# A minibinder for a bS18-alanine N-acetyltransferase

The target is [ribosomal protein bS18]-alanine N-acetyltransferase from Bacillota.

Target sequence: MQMEDIPFICEIEQEAFTTPWTKGAFENELTNNQFAHYMIMDSGGEVAGYGGMWLIMEEAHVTNIAVRDSFRGRKLGERLMRELMKTAAFLGAIRMTLEVRASNYVAQNLYEKVGFRSVGVRRGYYTDNREDAVIMWADLPKRRKDSLGD

Starting binder: MGDNLIESFLKYLENSGSDDEEELREMAEKFWDLLEQHLRRHGATEEDLKEIKAKFMRELERVIERKKKRAEQ

Here is the predicted structure of the unmutated complex.
Amino acid sequence: MQMEDIPFICEIEQEAFTTPWTKGAFENELTNNQFAHYMIMDSGGEVAGYGGMWLIMEEAHVTNIAVRDSFRGRKLGERLMRELMKTAAFLGAIRMTLEVRASNYVAQNLYEKVGFRSVGVRRGYYTDNREDAVIMWADLPKRRKDSLGD
Amino acid sequence: MGDNLIESFLKYLENSGSDDEEELREMAEKFWDLLEQHLRRHGATEEDLKEIKAKFMRELERVIERKKKRAEQ
């Protein structure tokens, strides 16, 4: 993700969140957050989605995954998640975590498909409706197989 | 979200090469400012933020105390 992507990211952000970040918030994240890693998904010359994570020590924490409404499909969300996981593993993370609404079975099923498992619940986490968050973790593949000379 | 990120950051801080209390507190303040911004985006209320920050600060004091003891030995 580059600074020139931010206007398009802000459009997607407004679709995805009730309290979306502004341009300044994204600029601050890219400039001043050493843990932050963001990527975009380009489809047909348009920014179709974005994802972000904080990588701290050997753990990656997904901060956002959003796909533009006009590009909605299970495959784009899955592709974006798999790219985040690959990037995290490349950068040295051995596991990844996220939170998801307890009622969002579609997202939970997607995350399970790519290797996440539920490990807990945070009660009343989402302030709009007091919905619980499901806490999920995935183990990431180690690069040891790639570093073994066969 | 805040609990896992805080735990990871405190581990990062504990494993840092710094034993300087002022430097550790500055790193923690910067981290909190970034975390607060993310928590608000995901709907954290002012009361949520106060509670999370209080827990973070208690854990931070434990990290600082452990690093002080290690440096004195």
């Amino acid at each position: 993700m580059q600074m020139e992507d931010i206007p398009f990211i802000c459009e997607i952000e407004q679709e995805a969140f009730t309290t979306p970040w502004t341009k300044g918030a994204f600029e601050n994240e890219l400039t001043n957050n050493q843990f932050a890693h963001y990527m975009i998904m380009d489809s047909g010359g348009e920014v179709a989605g974005y994802g972000g994570m904080w990588l701290i020590m050997e753990e990656a924490h997904v901060t956002n995954i959003a796909v533009r409404d006009s590009f909605r499909g299970r495959k784009l969300g899955e592709r974006l998640m798999r790219e985040l996981m690959k990037t995290a593993a490349f950068l040295g993370a051995i596991r990844m975590t996220l939170e998801v609404r307890a009622s969002n079975y579609v997202a939970q099923n997607l995350y399970e498909k790519v290797g996440f498992r539920s490990v807990g619940v945070r009660r009343g986490y989402y302030t709009d409706n007091r919905e619980d968050a499901v806490i999920m973790w995935a183990d990431l593949p180690k690069r040891r197989k790639d570093s073994l000379g066969d | 979200m805040g609990d896992n990120l805080i735990e990871s950051f405190l581990k990062y801080l504990e494993n840092s090469g710094s034993d300087d209390e002022e430097e550790l507190r500055e790193m923690a303040e910067k981290f909190w400012d970034l975390l607060e911004q993310h928590l608000r985006r995901h709907g954290a209320t002012e009361e949520d933020l106060k509670e999370i920050k209080a827990k973070f600060m208690r854990e931070l004091e434990r990290v600082i105390e452990r690093k002080k003891k290690r440096a004195e030995q």

All structures and outcomes here are computed predictions, and none is measured in an experiment.

## Along the binder's helices

Q: What do asparagine in place of Ser8 and arginine in place of Lys11 do in the binder's first helix?

A: Predicted binding is essentially unchanged, so the starting design remains the incumbent, the best so far. Arg11 adds a salt bridge to target Glu58, while Asn8 keeps serine's hydrogen bond to target Glu59 but loses that to His61. Gain and loss may cancel.

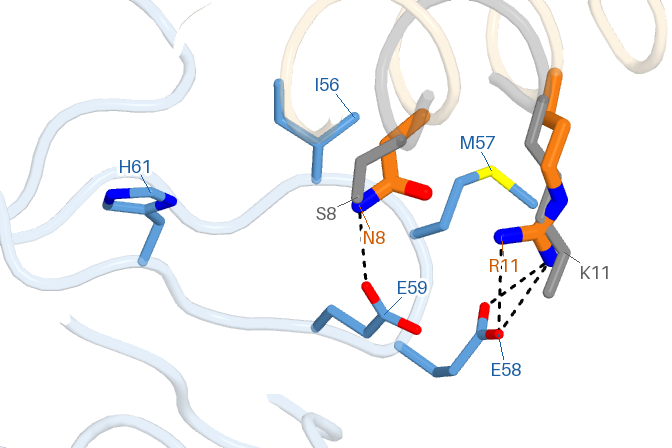
Asn8 and Arg11 near target Glu58, Glu59 and His61, with old side chains gray, new ones orange and target residues blue. Each close-up shows one of several predicted models, with close polar atoms joined by dashes; the discussion ignores those that don't recur across predictions.

Q: How does a mutant with phenylalanine in place of Lys11 and aspartate in place of Gln37 fare?

A: Predicted affinity falls, and neither swap is kept. Phe11 still lies against target Met57, and Asp37 retains its packing and backbone hydrogen bond with target Trp21. Binder Asn15 slips off Met57, but the contacts explain little else.

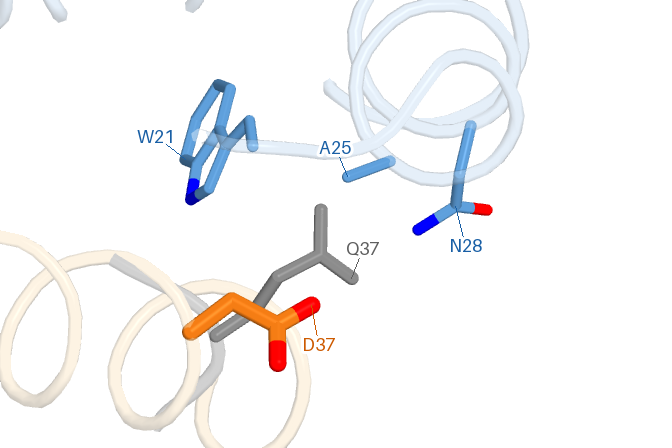
Aspartate in place of Gln37, near target Trp21, Ala25 and Asn28.

Q: What about isoleucine in place of Leu5 with alanine in place of Leu35?

A: This mutant is a poorer predicted binder and is dropped. Ile5 meets target Trp54 and His61 as leucine does, and position 35 only grazes Trp54 either way, so the contacts leave the loss unexplained.

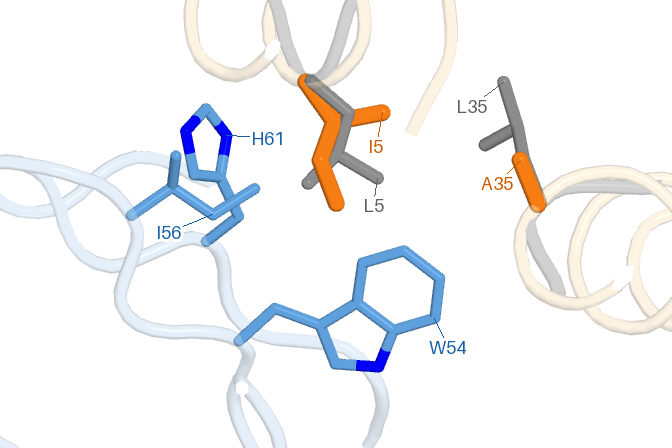
Ile5 and Ala35 near target Trp54, Ile56 and His61.

Q: What comes of glycine in place of Asp3 and glutamate in place of Asp48?

A: Predicted affinity holds about level, and the incumbent stays. Gly3 gives up a salt bridge to target Arg122, while the longer Glu48, in the third helix, reaches target Arg130. One charge pair may compensate for the other.

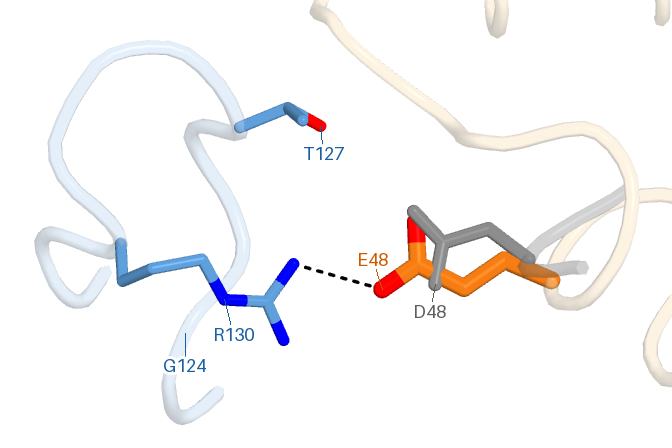
Glutamate in place of Asp48, near target Thr127 and Arg130.

## The second helix and the start of the chain

Q: What happens with threonine in place of Ser8 and tyrosine in place of His38?

A: The modelled interface deteriorates sharply, and the mutant is discarded. Thr8 preserves serine's contacts. His38 nestles among target Trp21, Glu29, Trp54 and Thr63, hydrogen bonding to Glu29 and Trp54; tyrosine keeps only Thr63 and bonds to target Glu99 instead. The larger ring is the likelier cause, though it is not tested alone.

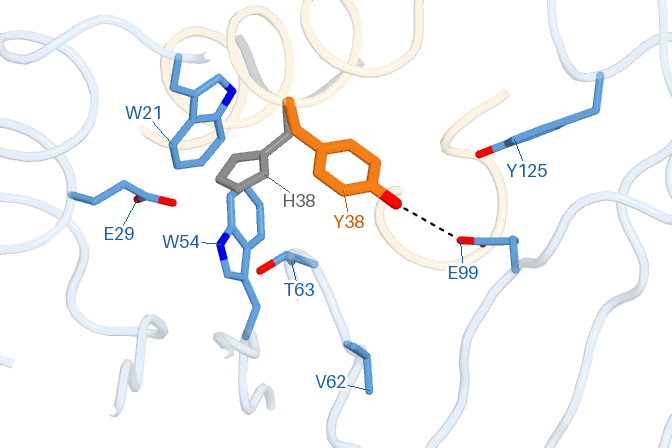
Tyrosine in place of His38, near target Trp21, Glu29, Trp54, Thr63 and Glu99.

Q: What follows from glycine in place of Leu35 and tyrosine in place of Arg41?

A: Predicted binding is reduced, so the incumbent stands. Tyr41 hydrogen bonds to target Glu13 and Asn64, but loses arginine's salt bridge to Glu13, its packing on Phe17 and its bond to Tyr50. Position 35 still hardly meets the target, though glycine may loosen the helix.

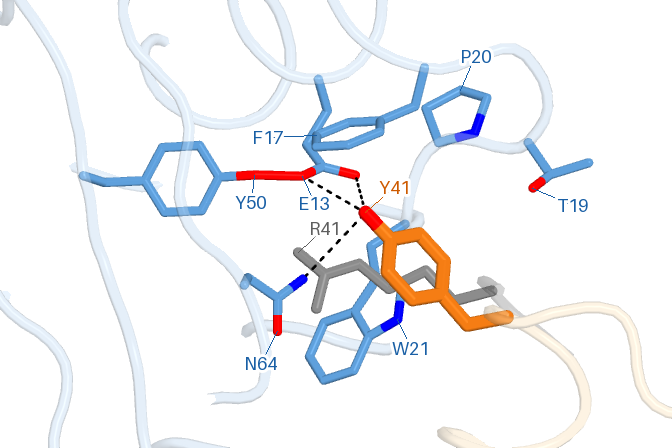
Tyrosine in place of Arg41, near target Glu13, Phe17, Trp21, Tyr50 and Asn64.

Q: How do isoleucine in place of Met1 and leucine in place of Phe31 perform?

A: They are expected to reduce affinity and are left behind. Ile1 rests on target Ile135, without Met1's backbone hydrogen bonds to target Glu99 and Tyr125. Position 31 trades target Trp54 for Phe35, and binder Asp3 loses its salt bridge. Either swap could be responsible.

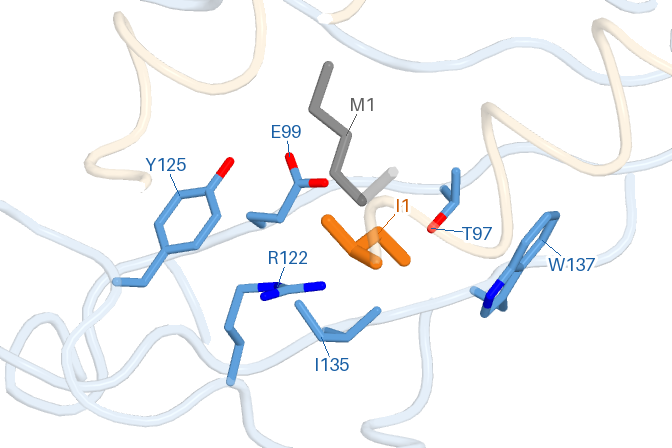
Isoleucine in place of Met1, near target Glu99, Tyr125 and Ile135, with the old binder laid onto the new pose.

Q: And tryptophan in place of Ser8 with phenylalanine in place of Lys11?

A: Predicted affinity falls steeply, and the mutant is set aside. Its placement on the target is too uncertain to read contacts from. Tryptophan may be too bulky for serine's spot beside target Ile56, Glu59 and His61, but Phe11 also appears in an earlier weaker mutant.

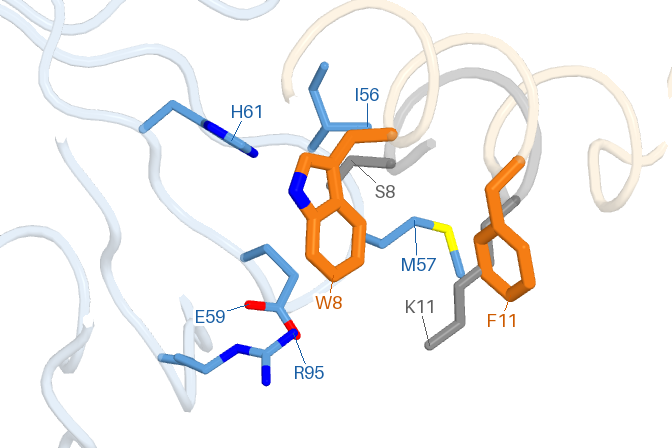
Trp8 and Phe11 near target Ile56, Met57, Glu59 and His61.

## Polar edges of the interface

Q: What is the effect of histidine in place of Leu34 and glutamine in place of His42?

A: The modelled interface improves, and this mutant becomes the incumbent. His34 keeps leucine's packing on target Asn33 and Trp54, extends to Asn28 and Asn32, and hydrogen bonds to the Asn32 backbone. Gln42 gives up histidine's contact with target Phe17. A polar ring plausibly suits this asparagine-rich patch, although the swaps are not separated.

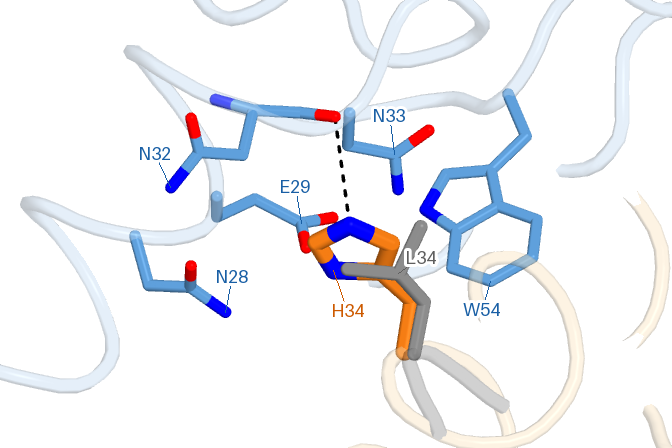
Histidine in place of Leu34, near target Asn28, Asn32, Asn33 and Trp54.

Q: What do arginine in place of Glu7 and arginine in place of Lys11 bring?

A: Predicted affinity rises, and both swaps join the incumbent. Glu7 has no lasting contact, whereas Arg7 forms a salt bridge with target Glu59. Lys11 only brushes target Met57 in the previous incumbent; Arg11 packs against it and pairs with Glu58, despite the like charge of target Arg95 nearby. Matching this acidic stretch probably helps.

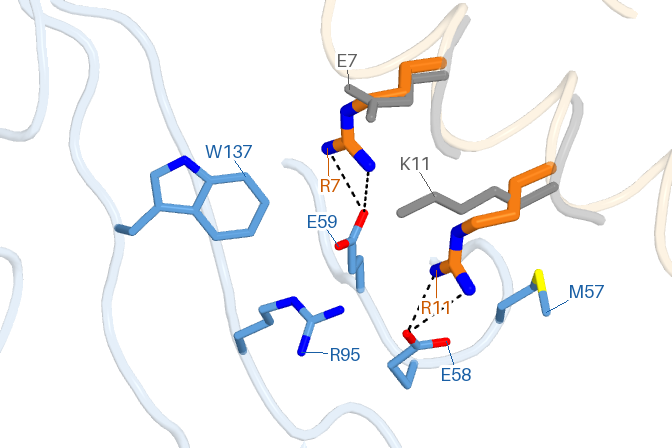
Arg7 and Arg11 near target Met57, Glu58, Glu59 and Arg95.

Q: Does anything change with lysine in place of Asn15 and threonine in place of Ser18?

A: Predicted binding stays about the same, and neither swap is adopted. Lys15 leans on target Met57 just as asparagine does, and loop position 18 makes no consistent contact with either side chain.

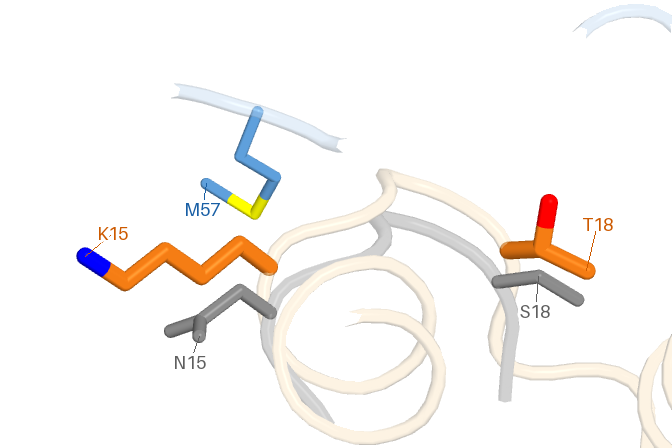
Lys15 and Thr18, shown with target Met57.

Q: What results from isoleucine in place of Asn4 and serine in place of Glu61 on the binder?

A: The mutant is a comparable predicted binder, leaving the incumbent in place. Ile4 turns asparagine's glancing contacts into packing on target His61 and Trp137, but binder His38 loses its packing on target Trp21 and its bond to Glu29, perhaps offsetting that. Binder position 61 stays out of steady contact.

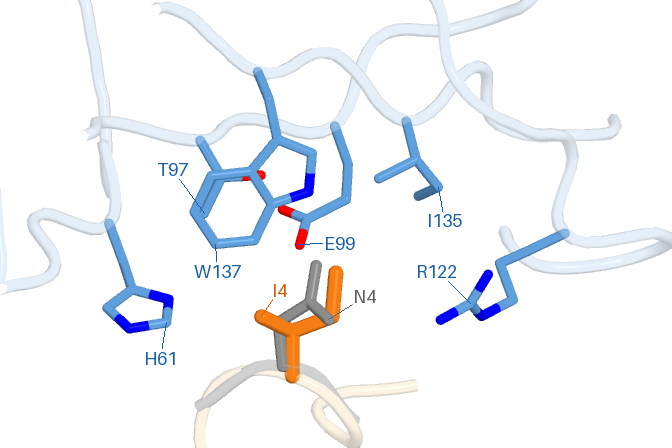
Isoleucine in place of Asn4, near target His61, Ile135 and Trp137.

## The first helix and its partners

Q: How does the binder respond to tryptophan in place of Tyr12 and alanine in place of Gln37?

A: Predicted affinity hardly moves, and the incumbent remains. Trp12 covers target Phe35, Ile56 and Met57 like tyrosine, replacing a hydrogen bond to target Gln34 with packing. Ala37 keeps its contacts with target Trp21, suggesting that glutamine's amide is dispensable.

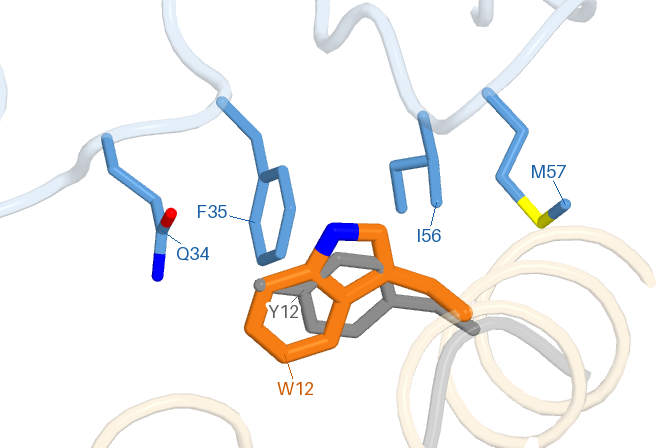
Tryptophan in place of Tyr12, near target Gln34, Phe35, Ile56 and Met57.

Q: What about leucine in place of Ser8 and glutamine in place of His34?

A: The modelled interface deteriorates, so neither is retained. Leu8 packs on target Ile56 and Glu59 without serine's hydrogen bonds. Gln34 in the binder still bonds to the target's Asn32 backbone, but loses packing on Asn28 and Asn32, along with the bond to Glu29 that His34 makes in the incumbent. Both swaps may contribute.

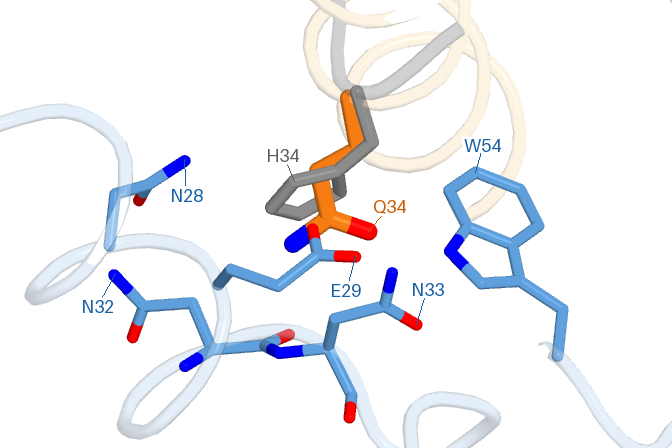
Glutamine in place of His34, near target Asn28, Glu29, Asn32 and Trp54.

Q: What happens when isoleucine in place of Asn4 meets tryptophan in place of Tyr12?

A: Predicted binding is effectively unchanged, and the incumbent is kept. Ile4 again packs on target His61 and Trp137, and Trp12 on target Gln34, Phe35, Ile56 and Met57. Binder His38 loses contacts, as in the other Ile4 mutant, so added packing may come at its expense.

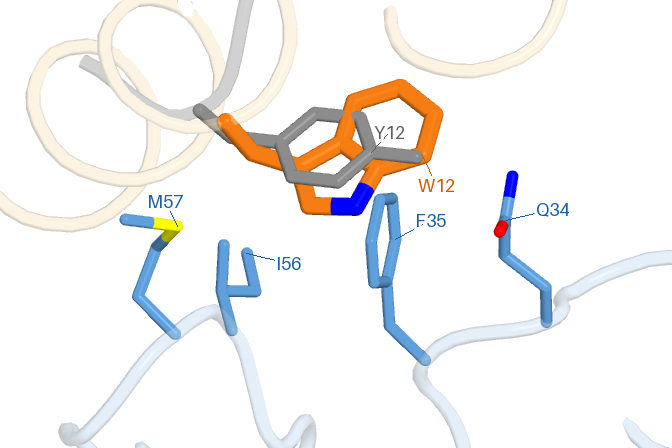
Tryptophan in place of Tyr12, beside target Gln34, Phe35, Ile56 and Met57.

Q: What comes of methionine in place of Ser8 and lysine in place of Asn15?

A: The modelled interface is about as good, and the incumbent holds. Met8 sheds serine's hydrogen bonds but stretches across target Ile56, Glu59, Ala60 and His61, while Lys15 stays on target Met57. Flexible packing can apparently replace those bonds, which shifts suspicion in the Leu8 mutant toward the loss of His34 or leucine's shape.

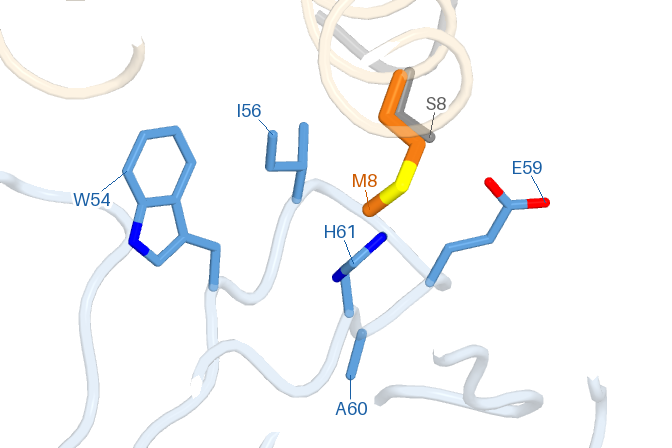
Methionine in place of Ser8, near target Ile56, Glu59, Ala60 and His61.

Q: How do valine in place of Met1 and proline in place of Arg11 fare?

A: This mutant is a far poorer predicted binder and is rejected. Val1 trades packing on target Tyr125 for packing on Glu99 and backbone hydrogen bonds to both. Pro11 loses the salt bridge to target Glu58 and most contact with Met57, while binder Arg7 and Asn15 also lose their partners. Proline probably distorts the helix.

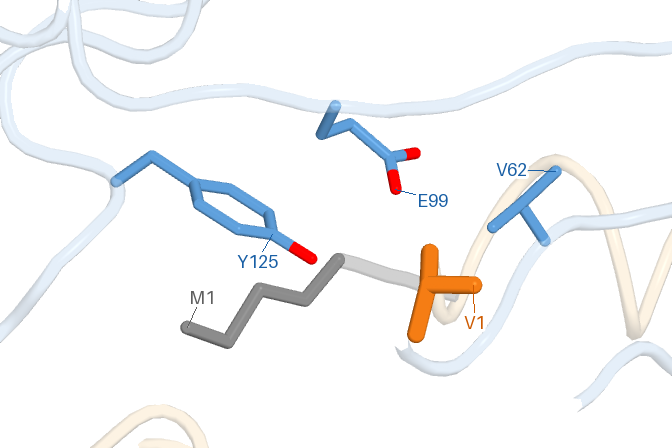
Valine in place of Met1, near target Glu99 and Tyr125, with the old binder laid onto the new pose.

## The whole interface

The best design carries Arg7, Arg11, His34 and Gln42. It is a better predicted binder than the start, with a confidently modelled interface.

Final binder: MGDNLIRSFLRYLENSGSDDEEELREMAEKFWDHLEQHLRRQGATEEDLKEIKAKFMRELERVIERKKKRAEQ

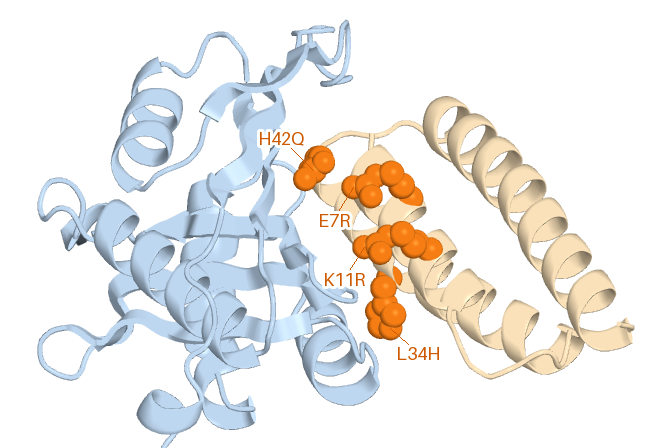
The final complex, with the target pale blue, the binder pale orange and side chains that differ from the start as orange spheres.

On the binder's first helix, the predictions favor arginines at 7 and 11 facing target Glu59 and Glu58, leucine at 5 against target Trp54 and His61, and an aromatic ring at 12 over target Phe35, Ile56 and Met57. Position 8 accepts serine, and apparently asparagine or methionine.

On the second helix, they favor Phe31 against target Trp54, histidine at 34 beside the target's asparagines, histidine at 38 between target Trp21, Glu29 and Trp54, and Arg41 paired with target Glu13. Binder positions 4, 15, 18 and 61 look tolerant.

Since swaps come in pairs, individual blame is inferred. The predictions argue most strongly against tryptophan at 8, proline at 11 and tyrosine at 38, and more tentatively against phenylalanine at 11, shrinking Leu35 or removing the charge at 41.